The target was a type II toxin-antitoxin system VapC family toxin from Mesorhizobium sp.

Target sequence: MTHSFPTITVETVAEVYVLSRGRGRFLSMGQAICALRKLMPACNATDHELEEILAAACVIHSVPVTFDAKTADGAWLH

Starting nanobody, numbered sequentially along the chain: QVQLVESVGGLVQPGDSLRLSCAASGPTFDLVSMAWFRQVPGKEREFVSHIFMEILTNYADSVEGRFTISRDSAKRTVYLQMNTLAPEDTAAYYCAAATYVSARVARPDKYASWGQGTLVTVSS

Modelled complex:
Amino acid sequence: MTHSFPTITVETVAEVYVLSRGRGRFLSMGQAICALRKLMPACNATDHELEEILAAACVIHSVPVTFDAKTADGAWLH
Amino acid sequence: QVQLVESVGGLVQPGDSLRLSCAASGPTFDLVSMAWFRQVPGKEREFVSHIFMEILTNYADSVEGRFTISRDSAKRTVYLQMNTLAPEDTAAYYCAAATYVSARVARPDKYASWGQGTLVTVSS
């Protein structure tokens, strides 16, 4: 008999990243977005969507974050 | 060229415990996803357990509550603690690893590196 296994979502990966990298220091949003793309190469979320997901995880886990991500044309993402 | 080497398994009795380890060598810095699979001859490899960045763990229903996956990043080793072993747990156990995490962690094709396997026999 085969059971369905949990599907790991980008929200879960973001939560784990924030918990792993946010210990005792500010988390860089730009570095976090880049890291998520490497951790989940098949993810189709936009940079803005990833920022929203990461920011929500940082709020939930009380991890301070620097909003230093930019669009390709240099505008601040948030 | 990541190499994964499982510990020697063993022959045990029902109810016994056994701890497997898997040592990674080579360019291992980016191994964020590690897993255990098992295979009975004539059947496909079956997912056992997965660990992502030492934080997220997943288990097959058949082993949840009895098996525990853990990782010691200082030694680049993943462990599988197997408690309350039963004859149904008899299999070749394989360690697997990837530099990324897939949404479907129980699929063997989502892992780039594999150990040679180690036999665990639980007598009936």

None of these binders was made or tested, and all structures and binding effects are computed predictions.

## Trial 1

Thr99Ile and Val101Pro altered the binder's CDR3. Thr99 had grazed target Lys38, while Val101 touched target Val13 and shared a backbone hydrogen bond with target Leu39.

This variant was predicted to be a far weaker binder than the running best, here the starting design, and was dropped. It could not be placed reliably on the target. Proline lacks a backbone NH and restricts loop shape, which may have disrupted the pairing with Leu39.

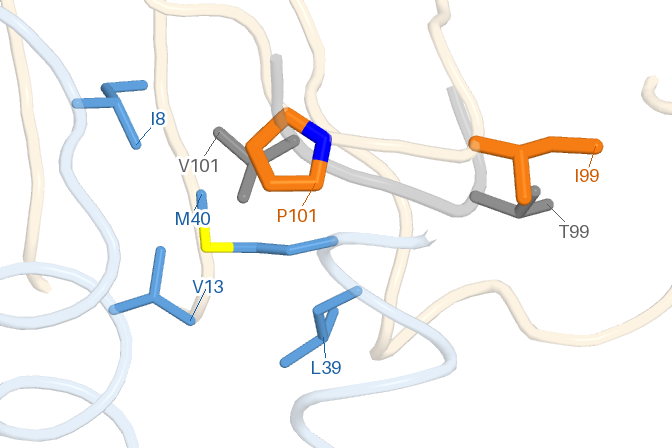
Val101Pro and Thr99Ile near target Ile8, Val13, Leu39 and Met40, with old side chains gray, new ones orange and target residues blue. In every panel, a dashed line is a polar contact in that particular model; the description keeps to bonds found in a majority of the models.

## Trial 2

Ser102Asp and Ala106Asp added two acidic residues to CDR3. Ser102 had brushed target Ile8, and Ala106 lay against target Phe5.

Against the target, the variant performed better than the running best in the prediction and replaced it. Both aspartates kept their predecessors' partners, so the contacts did not explain the gain.

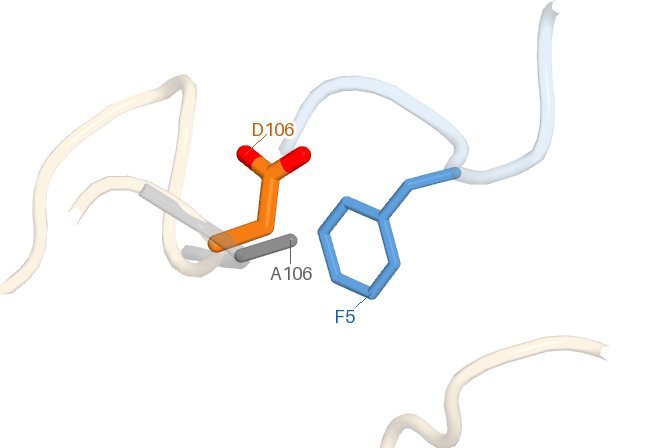
Ala106Asp beside target Phe5.

## Trial 3

Ile55Glu in CDR2 came with Ala103Pro and Asp106Ala in CDR3. Ile55 had covered the target's helical Val16, Leu19 and Ser20. Ala103 had a backbone hydrogen bond to target Ile8, and Asp106 touched target Phe5.

Under these changes, predicted affinity fell steeply, and they were discarded. The binder docked differently: Pro103 met target Val16 and Leu19, Glu55 skimmed target Lys38 and Leu39, and Ala106 had no stable partner. A charge at 55 probably suited the largely nonpolar helix face poorly.

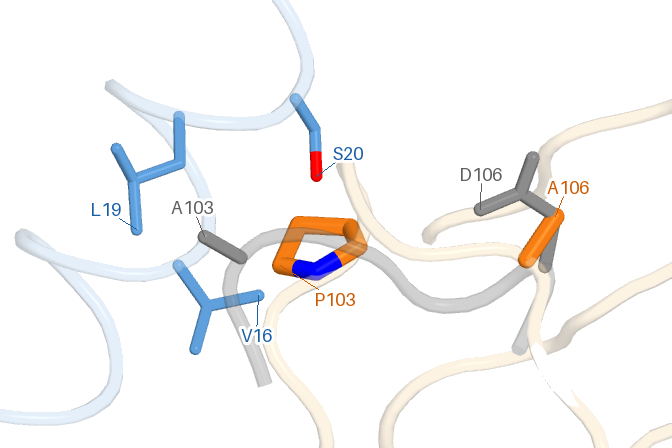
Ala103Pro and Asp106Ala with target Val16, Leu19 and Ser20, the old binder overlaid on the new pose.

## Trial 4

Ala103Tyr and Val105Leu enlarged two CDR3 side chains. Ala103 had held target Ile8 through its backbone, and Val105 touched target Phe5 and Ile8.

For predicted binding, the pair was beneficial, giving a new running best. Tyr103 kept the hydrogen bond and reached the target's Met40, Ala42 and Cys43 loop. Leu105 lay along target Pro6, Thr7 and Ile8, gaining a backbone hydrogen bond to Pro6. Binder Arg104 took over target Phe5 as Asp106 moved to Pro6. Wider nonpolar coverage and extra backbone pairing probably helped, though neither change was tried alone.

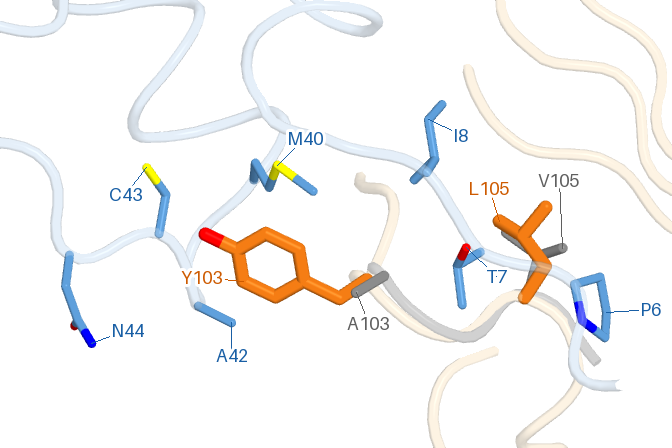
Ala103Tyr and Val105Leu among target Pro6, Thr7, Ile8, Met40, Ala42, Cys43 and Asn44.

## Trial 5

Leu56Phe in CDR2 accompanied Arg104Ile and Asp106Pro in CDR3. Leu56 had touched target Ile8 and Val16, Arg104 target Phe5, and Asp106 target Pro6.

The variant was modelled as a much weaker binder than the running best and was set aside. Phe56 added target Thr12 and Pro106 met target Phe5, but Ile104 found no lasting contact, and binder Ile55 lost target Ser20. Losing arginine's reach or stiffening the loop may have outweighed the additions.

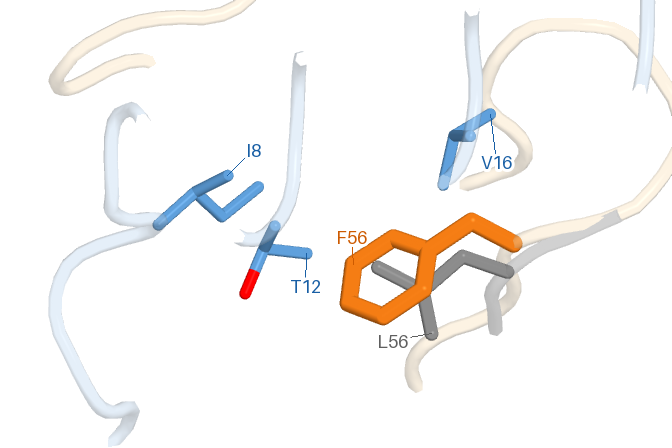
Leu56Phe beside target Ile8, Thr12 and Val16.

## Trial 6

Ile55Glu and Leu105Asn made two nonpolar binder positions polar. Ile55 had rested on target Val16, Leu19 and Ser20, and Leu105 on target Pro6 through Ile8.

The variant was predicted to perform far worse than the running best, which stayed. No dependable binding arrangement emerged. Burying polar groups against nonpolar surfaces costs them their water without supplying new partners, a plausible penalty at both sites.

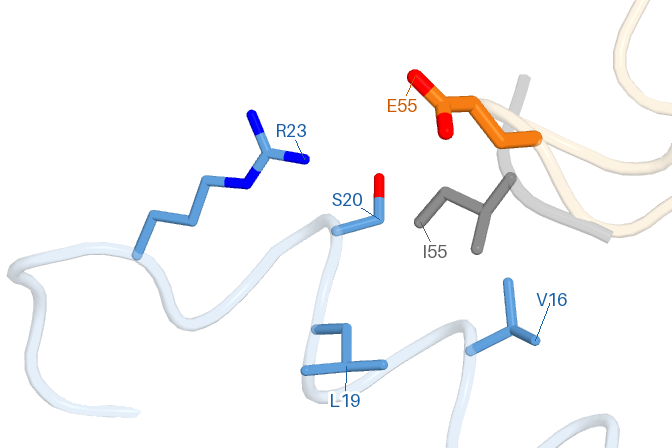
Ile55Glu near target Val16, Leu19, Ser20 and Arg23, with the variant overlaid on the earlier pose.

## Trial 7

Phe52Asp in CDR2 joined Val101Leu and Leu105Ile in CDR3. Phe52 had contacted target Ile8, Val13 and Val16. The backbones of Val101 and Leu105 bonded to target Leu39 and Pro6, respectively.

Under these changes, computed affinity dropped sharply, and none was kept. The binder's placement was uncertain. Aspartate facing a hydrophobic patch was a likely cause, although the reshaped CDR3 side chains could also have contributed.

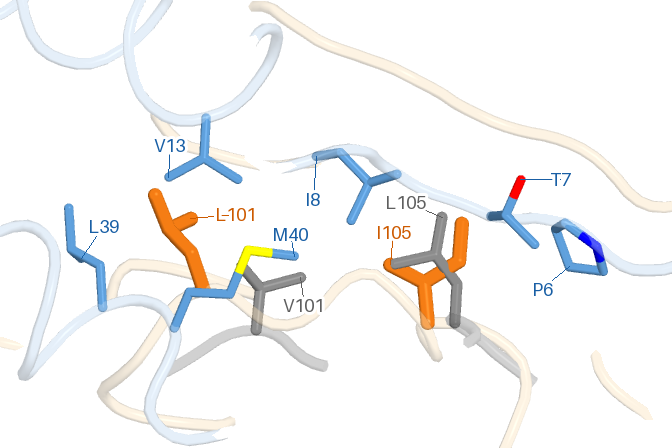
Val101Leu and Leu105Ile with target Pro6, Thr7, Ile8, Val13, Leu39 and Met40, the variant overlaid on the earlier pose.

## Trial 8

Ile55Val, Tyr100Phe and Leu105Met were chemically conservative changes. Ile55 had spanned target Val16, Leu19 and Ser20, Tyr100 touched target Leu39 and Pro41, and Leu105 followed target Pro6 through Ile8.

For predicted binding, the set was detrimental and was not adopted. Val55 retained only Val16, and Phe100 only Pro41. Met105 lost the Pro6 hydrogen bond and merely brushed target Phe5 and Ile8. Length and shape apparently mattered as well as hydrophobicity.

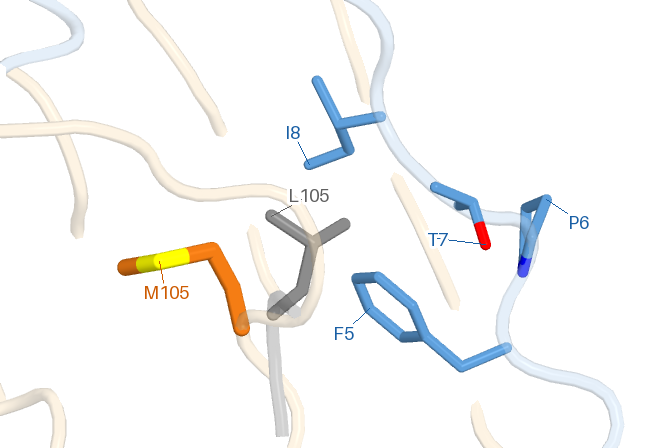
Leu105Met beside target Phe5, Pro6, Thr7 and Ile8.

## Trial 9

Phe52Leu and Leu56Lys in CDR2 came with Thr99Ser in CDR3. Both CDR2 residues had touched target Ile8 and Val16, with Phe52 also reaching Val13. Thr99 had grazed target Lys38.

This variant was predicted to be a stronger binder than the running best and took its place. Leu52 kept Val13 and Val16, Lys56 lay against target Thr12 and Val16, and Ser99 still skimmed Lys38. Binder Met53 gained target Leu39, and Val101 regained target Val13. A smaller residue at 52 may have let its neighbors settle closer, while lysine can offer its hydrocarbon stem and keep its charge in water.

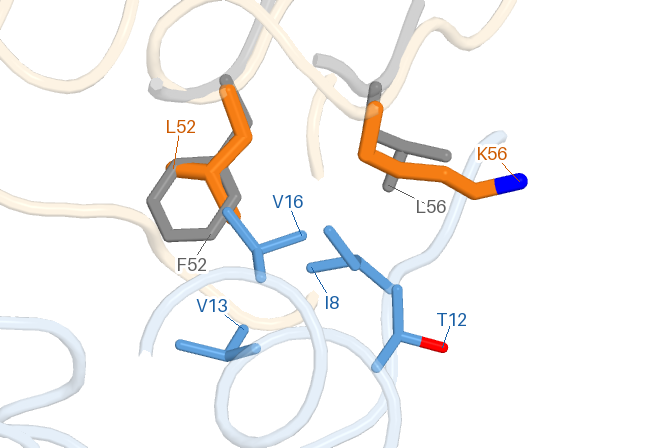
Phe52Leu and Leu56Lys near target Ile8, Thr12, Val13 and Val16.

## Trial 10

Tyr100Gly, Val101Pro and Asp102Asn rewrote a stretch of CDR3. Tyr100 had covered target Leu39 and Pro41, Val101 touched target Val13 and bonded to Leu39, and Asp102 lightly met target Ile8, Met40 and Ala42.

Against the target, the variant performed far worse than the running best in the model and was dropped. The binder shifted. Gly100 made only glancing contact, Pro101 moved to target Thr9, Val10, Met40 and Cys43, and Asn102 bonded to the Ile8 backbone. These contacts apparently could not replace the aromatic ring and the Leu39 hydrogen bond.

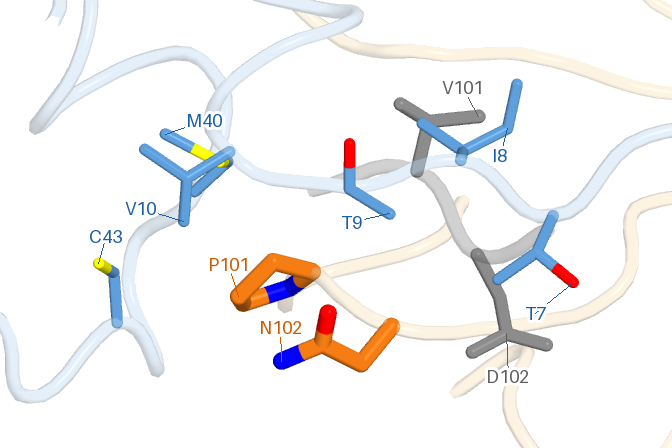
Val101Pro and Asp102Asn with target Thr7 through Val10, Met40 and Cys43, the old binder overlaid on the new pose.

## Trial 11

Asp102Trp and Leu105Ile both altered CDR3. Asp102 had sat loosely by target Ile8, Met40 and Ala42, and Leu105 ran along target Pro6 through Ile8.

Under this pair, predicted affinity fell a long way, leaving the running best unchanged. Trp102 reached target Pro41 and Ala42, while Ile105 kept the Pro6 hydrogen bond but lost Thr7. Binder Val101 traded target Val13 for Ile8. Tryptophan's bulk or isoleucine's branching near the backbone may have unsettled the loop.

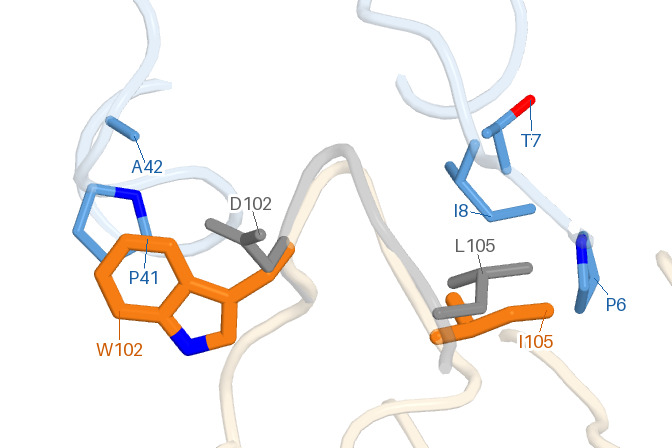
Leu105Ile and Asp102Trp near target Pro6, Thr7, Ile8, Pro41 and Ala42.

## Trial 12

Lys56Arg and Leu105Trp enlarged residues in CDR2 and CDR3. Lys56 had touched target Thr12 and Val16, and Leu105 target Pro6 through Ile8.

For binding, the changes were predicted to be highly detrimental and were discarded. No credible docking emerged. Tryptophan may have been too large to let the backbones pair, though arginine's part could not be separated.

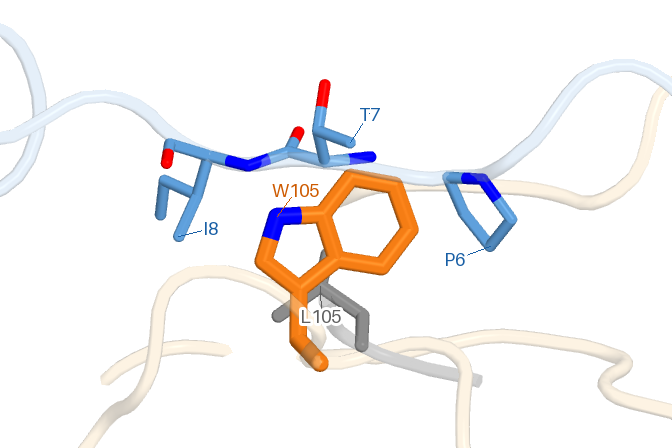
Leu105Trp beside target Pro6, Thr7 and Ile8, with the variant overlaid on the earlier pose.

## Trial 13

Leu52Phe restored the original CDR2 residue, alongside Leu105Ser in CDR3. Leu52 had touched target Val13 and Val16, and Leu105 lay on target Pro6 through Ile8.

The variant was computed to be a far weaker binder than the running best and was not kept. Phe52 held the same partners, but Ser105 contacted only target Phe5 and lost the Pro6 hydrogen bond. Since earlier running bests had accommodated Phe52, serine was the likelier cause.

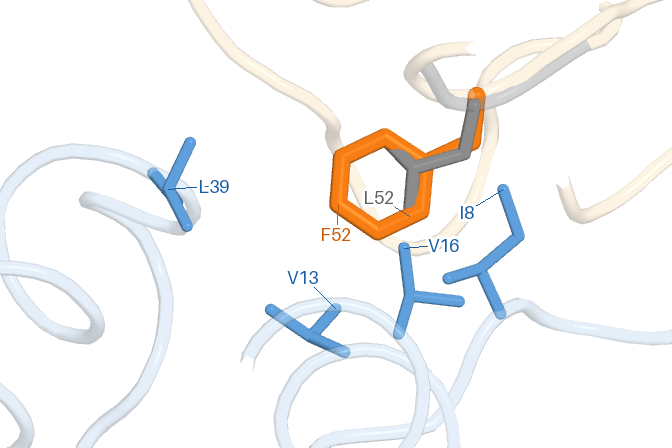
Leu52Phe near target Ile8, Val13, Val16 and Leu39.

## Trial 14

Val32Ile in CDR1 joined Ile55Val and Val101Thr. Val32 had touched target Leu39, Ile55 target Val16, Leu19 and Ser20, and Val101 target Val13 and the Leu39 backbone.

The variant's predicted performance was much worse than that of the running best, which remained. In a shifted pose, Ile32 added target Met40, Val55 scarcely reached Val16, and Thr101 moved to target Thr9, Val10 and Met40 without the Leu39 hydrogen bond. A shorter residue at 55 and a hydroxyl at 101 probably loosened the nonpolar fit.

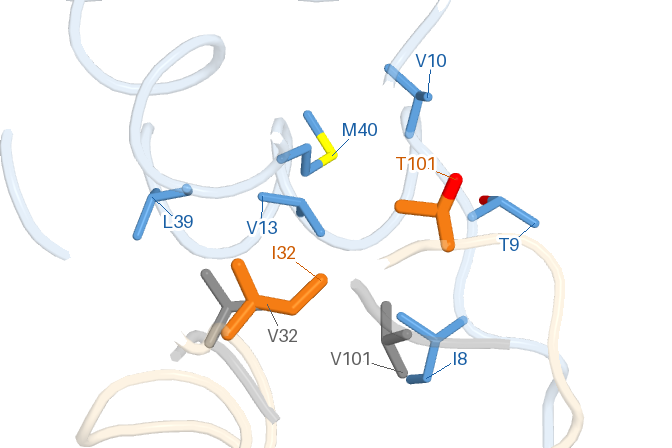
Val101Thr and Val32Ile with target Ile8, Thr9, Val10, Val13, Leu39 and Met40, the old binder overlaid on the new pose.

## Trial 15

Arg104Lys and Asp106Glu preserved both charges in CDR3. Arg104 had leaned on target Phe5, and Asp106 on target Pro6.

Under these changes, modelled affinity went down sharply, and both were dropped. Lys104 only brushed Pro6, Glu106 moved to Phe5, and binder Leu105 lost target Thr7. Arginine's flat guanidinium group may suit an aromatic ring better than lysine's tip does.

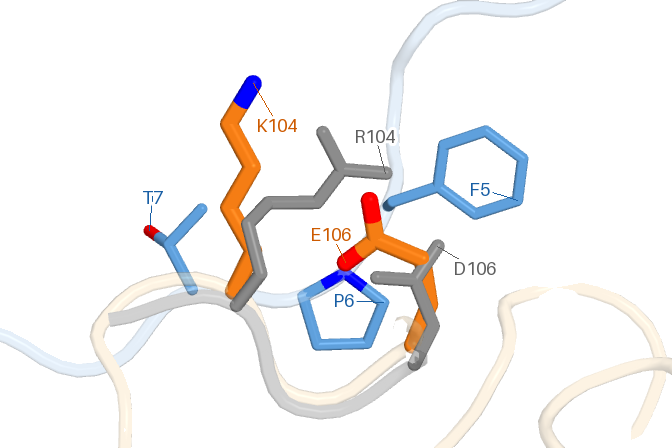
Arg104Lys and Asp106Glu near target Phe5, Pro6 and Thr7.

## Trial 16

Val32Met and Val101Tyr enlarged two binder valines. Val32 had touched target Leu39, while Val101 bonded to that residue's backbone and touched target Val13.

For predicted binding, the pair was strongly detrimental and was set aside. The complex could not be modelled with confidence. The space around Leu39 probably had little room for extra bulk.

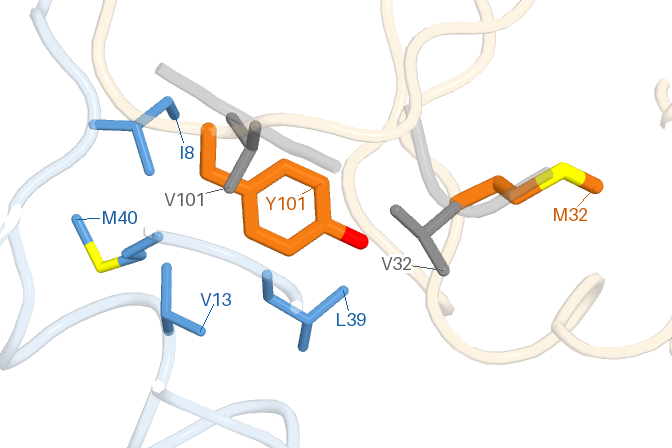
Val101Tyr and Val32Met near target Ile8, Val13, Leu39 and Met40.

## Trial 17

Ile55Val was paired with Tyr103Pro. Ile55 had covered target Val16, Leu19 and Ser20. Tyr103 had bonded to the target's Ile8 backbone and lay across Met40, Ala42 and Cys43.

This variant was expected to be a much weaker binder than the running best and was discarded. Val55 only skimmed Val16 and Ser20. Pro103 kept a backbone bond to Ile8, presumably through its carbonyl, but lost Cys43. Reduced side-chain coverage at both sites was the likely cost.

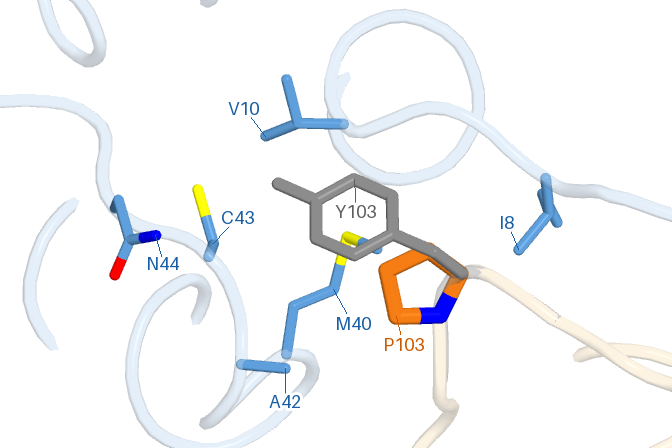
Tyr103Pro among target Ile8, Val10, Met40, Ala42, Cys43 and Asn44.

## Trial 18

Asn58Asp in CDR2 came with Tyr100Phe in CDR3. Asn58 had lightly touched target Thr7 and Ile8, and Tyr100 rested on target Leu39 and Pro41.

Against the target, the variant was predicted to perform about on par with the running best, which was retained. Asp58 still grazed Thr7, and Phe100 kept Pro41 but lost Leu39. The ring at 100 seemed to matter more than its hydroxyl.

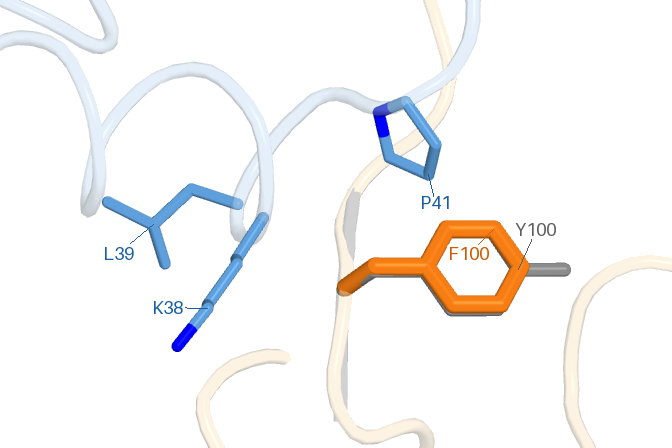
Tyr100Phe beside target Lys38, Leu39 and Pro41.

## Trial 19

Ser99Tyr and Leu105Ala enlarged one CDR3 residue and trimmed another. Ser99 had just reached target Lys38, and Leu105 covered target Pro6 through Ile8.

Under these changes, predicted affinity declined steeply, and neither was kept. No trustworthy pose was found. Alanine probably left the target's N-terminal segment poorly covered, and tyrosine may have crowded position 99.

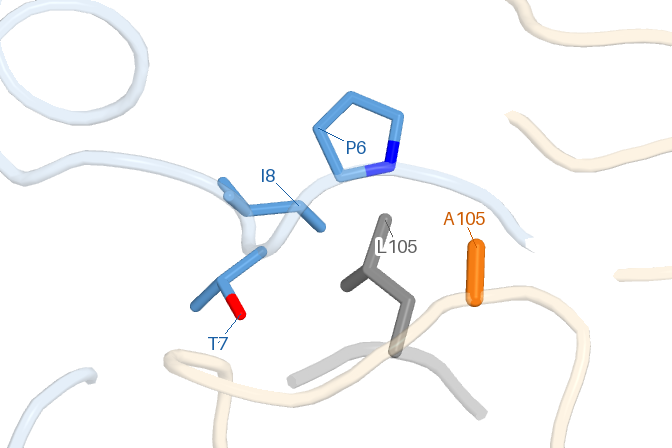
Leu105Ala beside target Pro6, Thr7 and Ile8.

## The final design and the target's preferences

The best design overall came from trial 9 and carried Phe52Leu, Leu56Lys, Thr99Ser, Ser102Asp, Ala103Tyr, Val105Leu and Ala106Asp. It was predicted to bind far better than the starting nanobody, with a confidently modelled interface.

Final sequence: QVQLVESVGGLVQPGDSLRLSCAASGPTFDLVSMAWFRQVPGKEREFVSHILMEIKTNYADSVEGRFTISRDSAKRTVYLQMNTLAPEDTAAYYCAAASYVDYRLDRPDKYASWGQGTLVTVSS

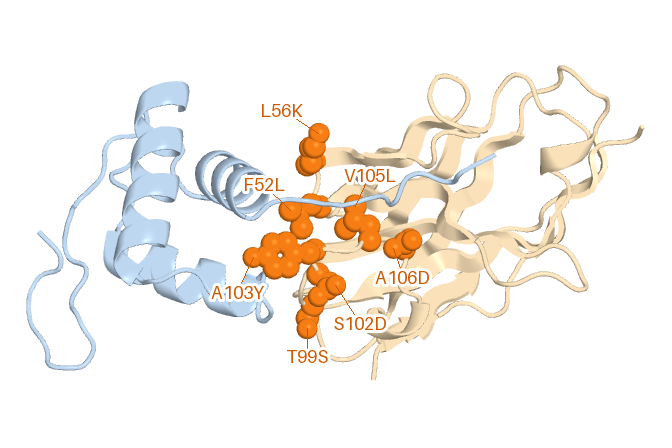
The whole final complex, with the target pale blue, the binder pale orange and side chains that differ from the start as orange spheres.

The predictions favored a CDR3 that paired its backbone with the target's: binder 101 with target Leu39, 103 with Ile8, and 105 with Pro6. The preferred side chains were a compact valine at 101, tyrosine at 103 to cover the target's Met40 to Cys43 loop, and leucine at 105. Beside them, the models favored an aromatic ring at binder 100 against target Pro41 and arginine at 104 against target Phe5, with aspartates at 102 and 106.

On the target's helix from Thr12 to Ser20, the predictions favored hydrocarbon contact from binder Leu52, Met53, Ile55 and the stem of Lys56, with binder Val32 against target Leu39 nearby.

They disfavored acidic residues at binder 52 or 55, shortening Ile55, proline at 101 or 103, extra bulk at 32, 99, 101 or 102, and every replacement tried for Val101 or Leu105. Because changes always came in groups, these preferences were inferred from combinations.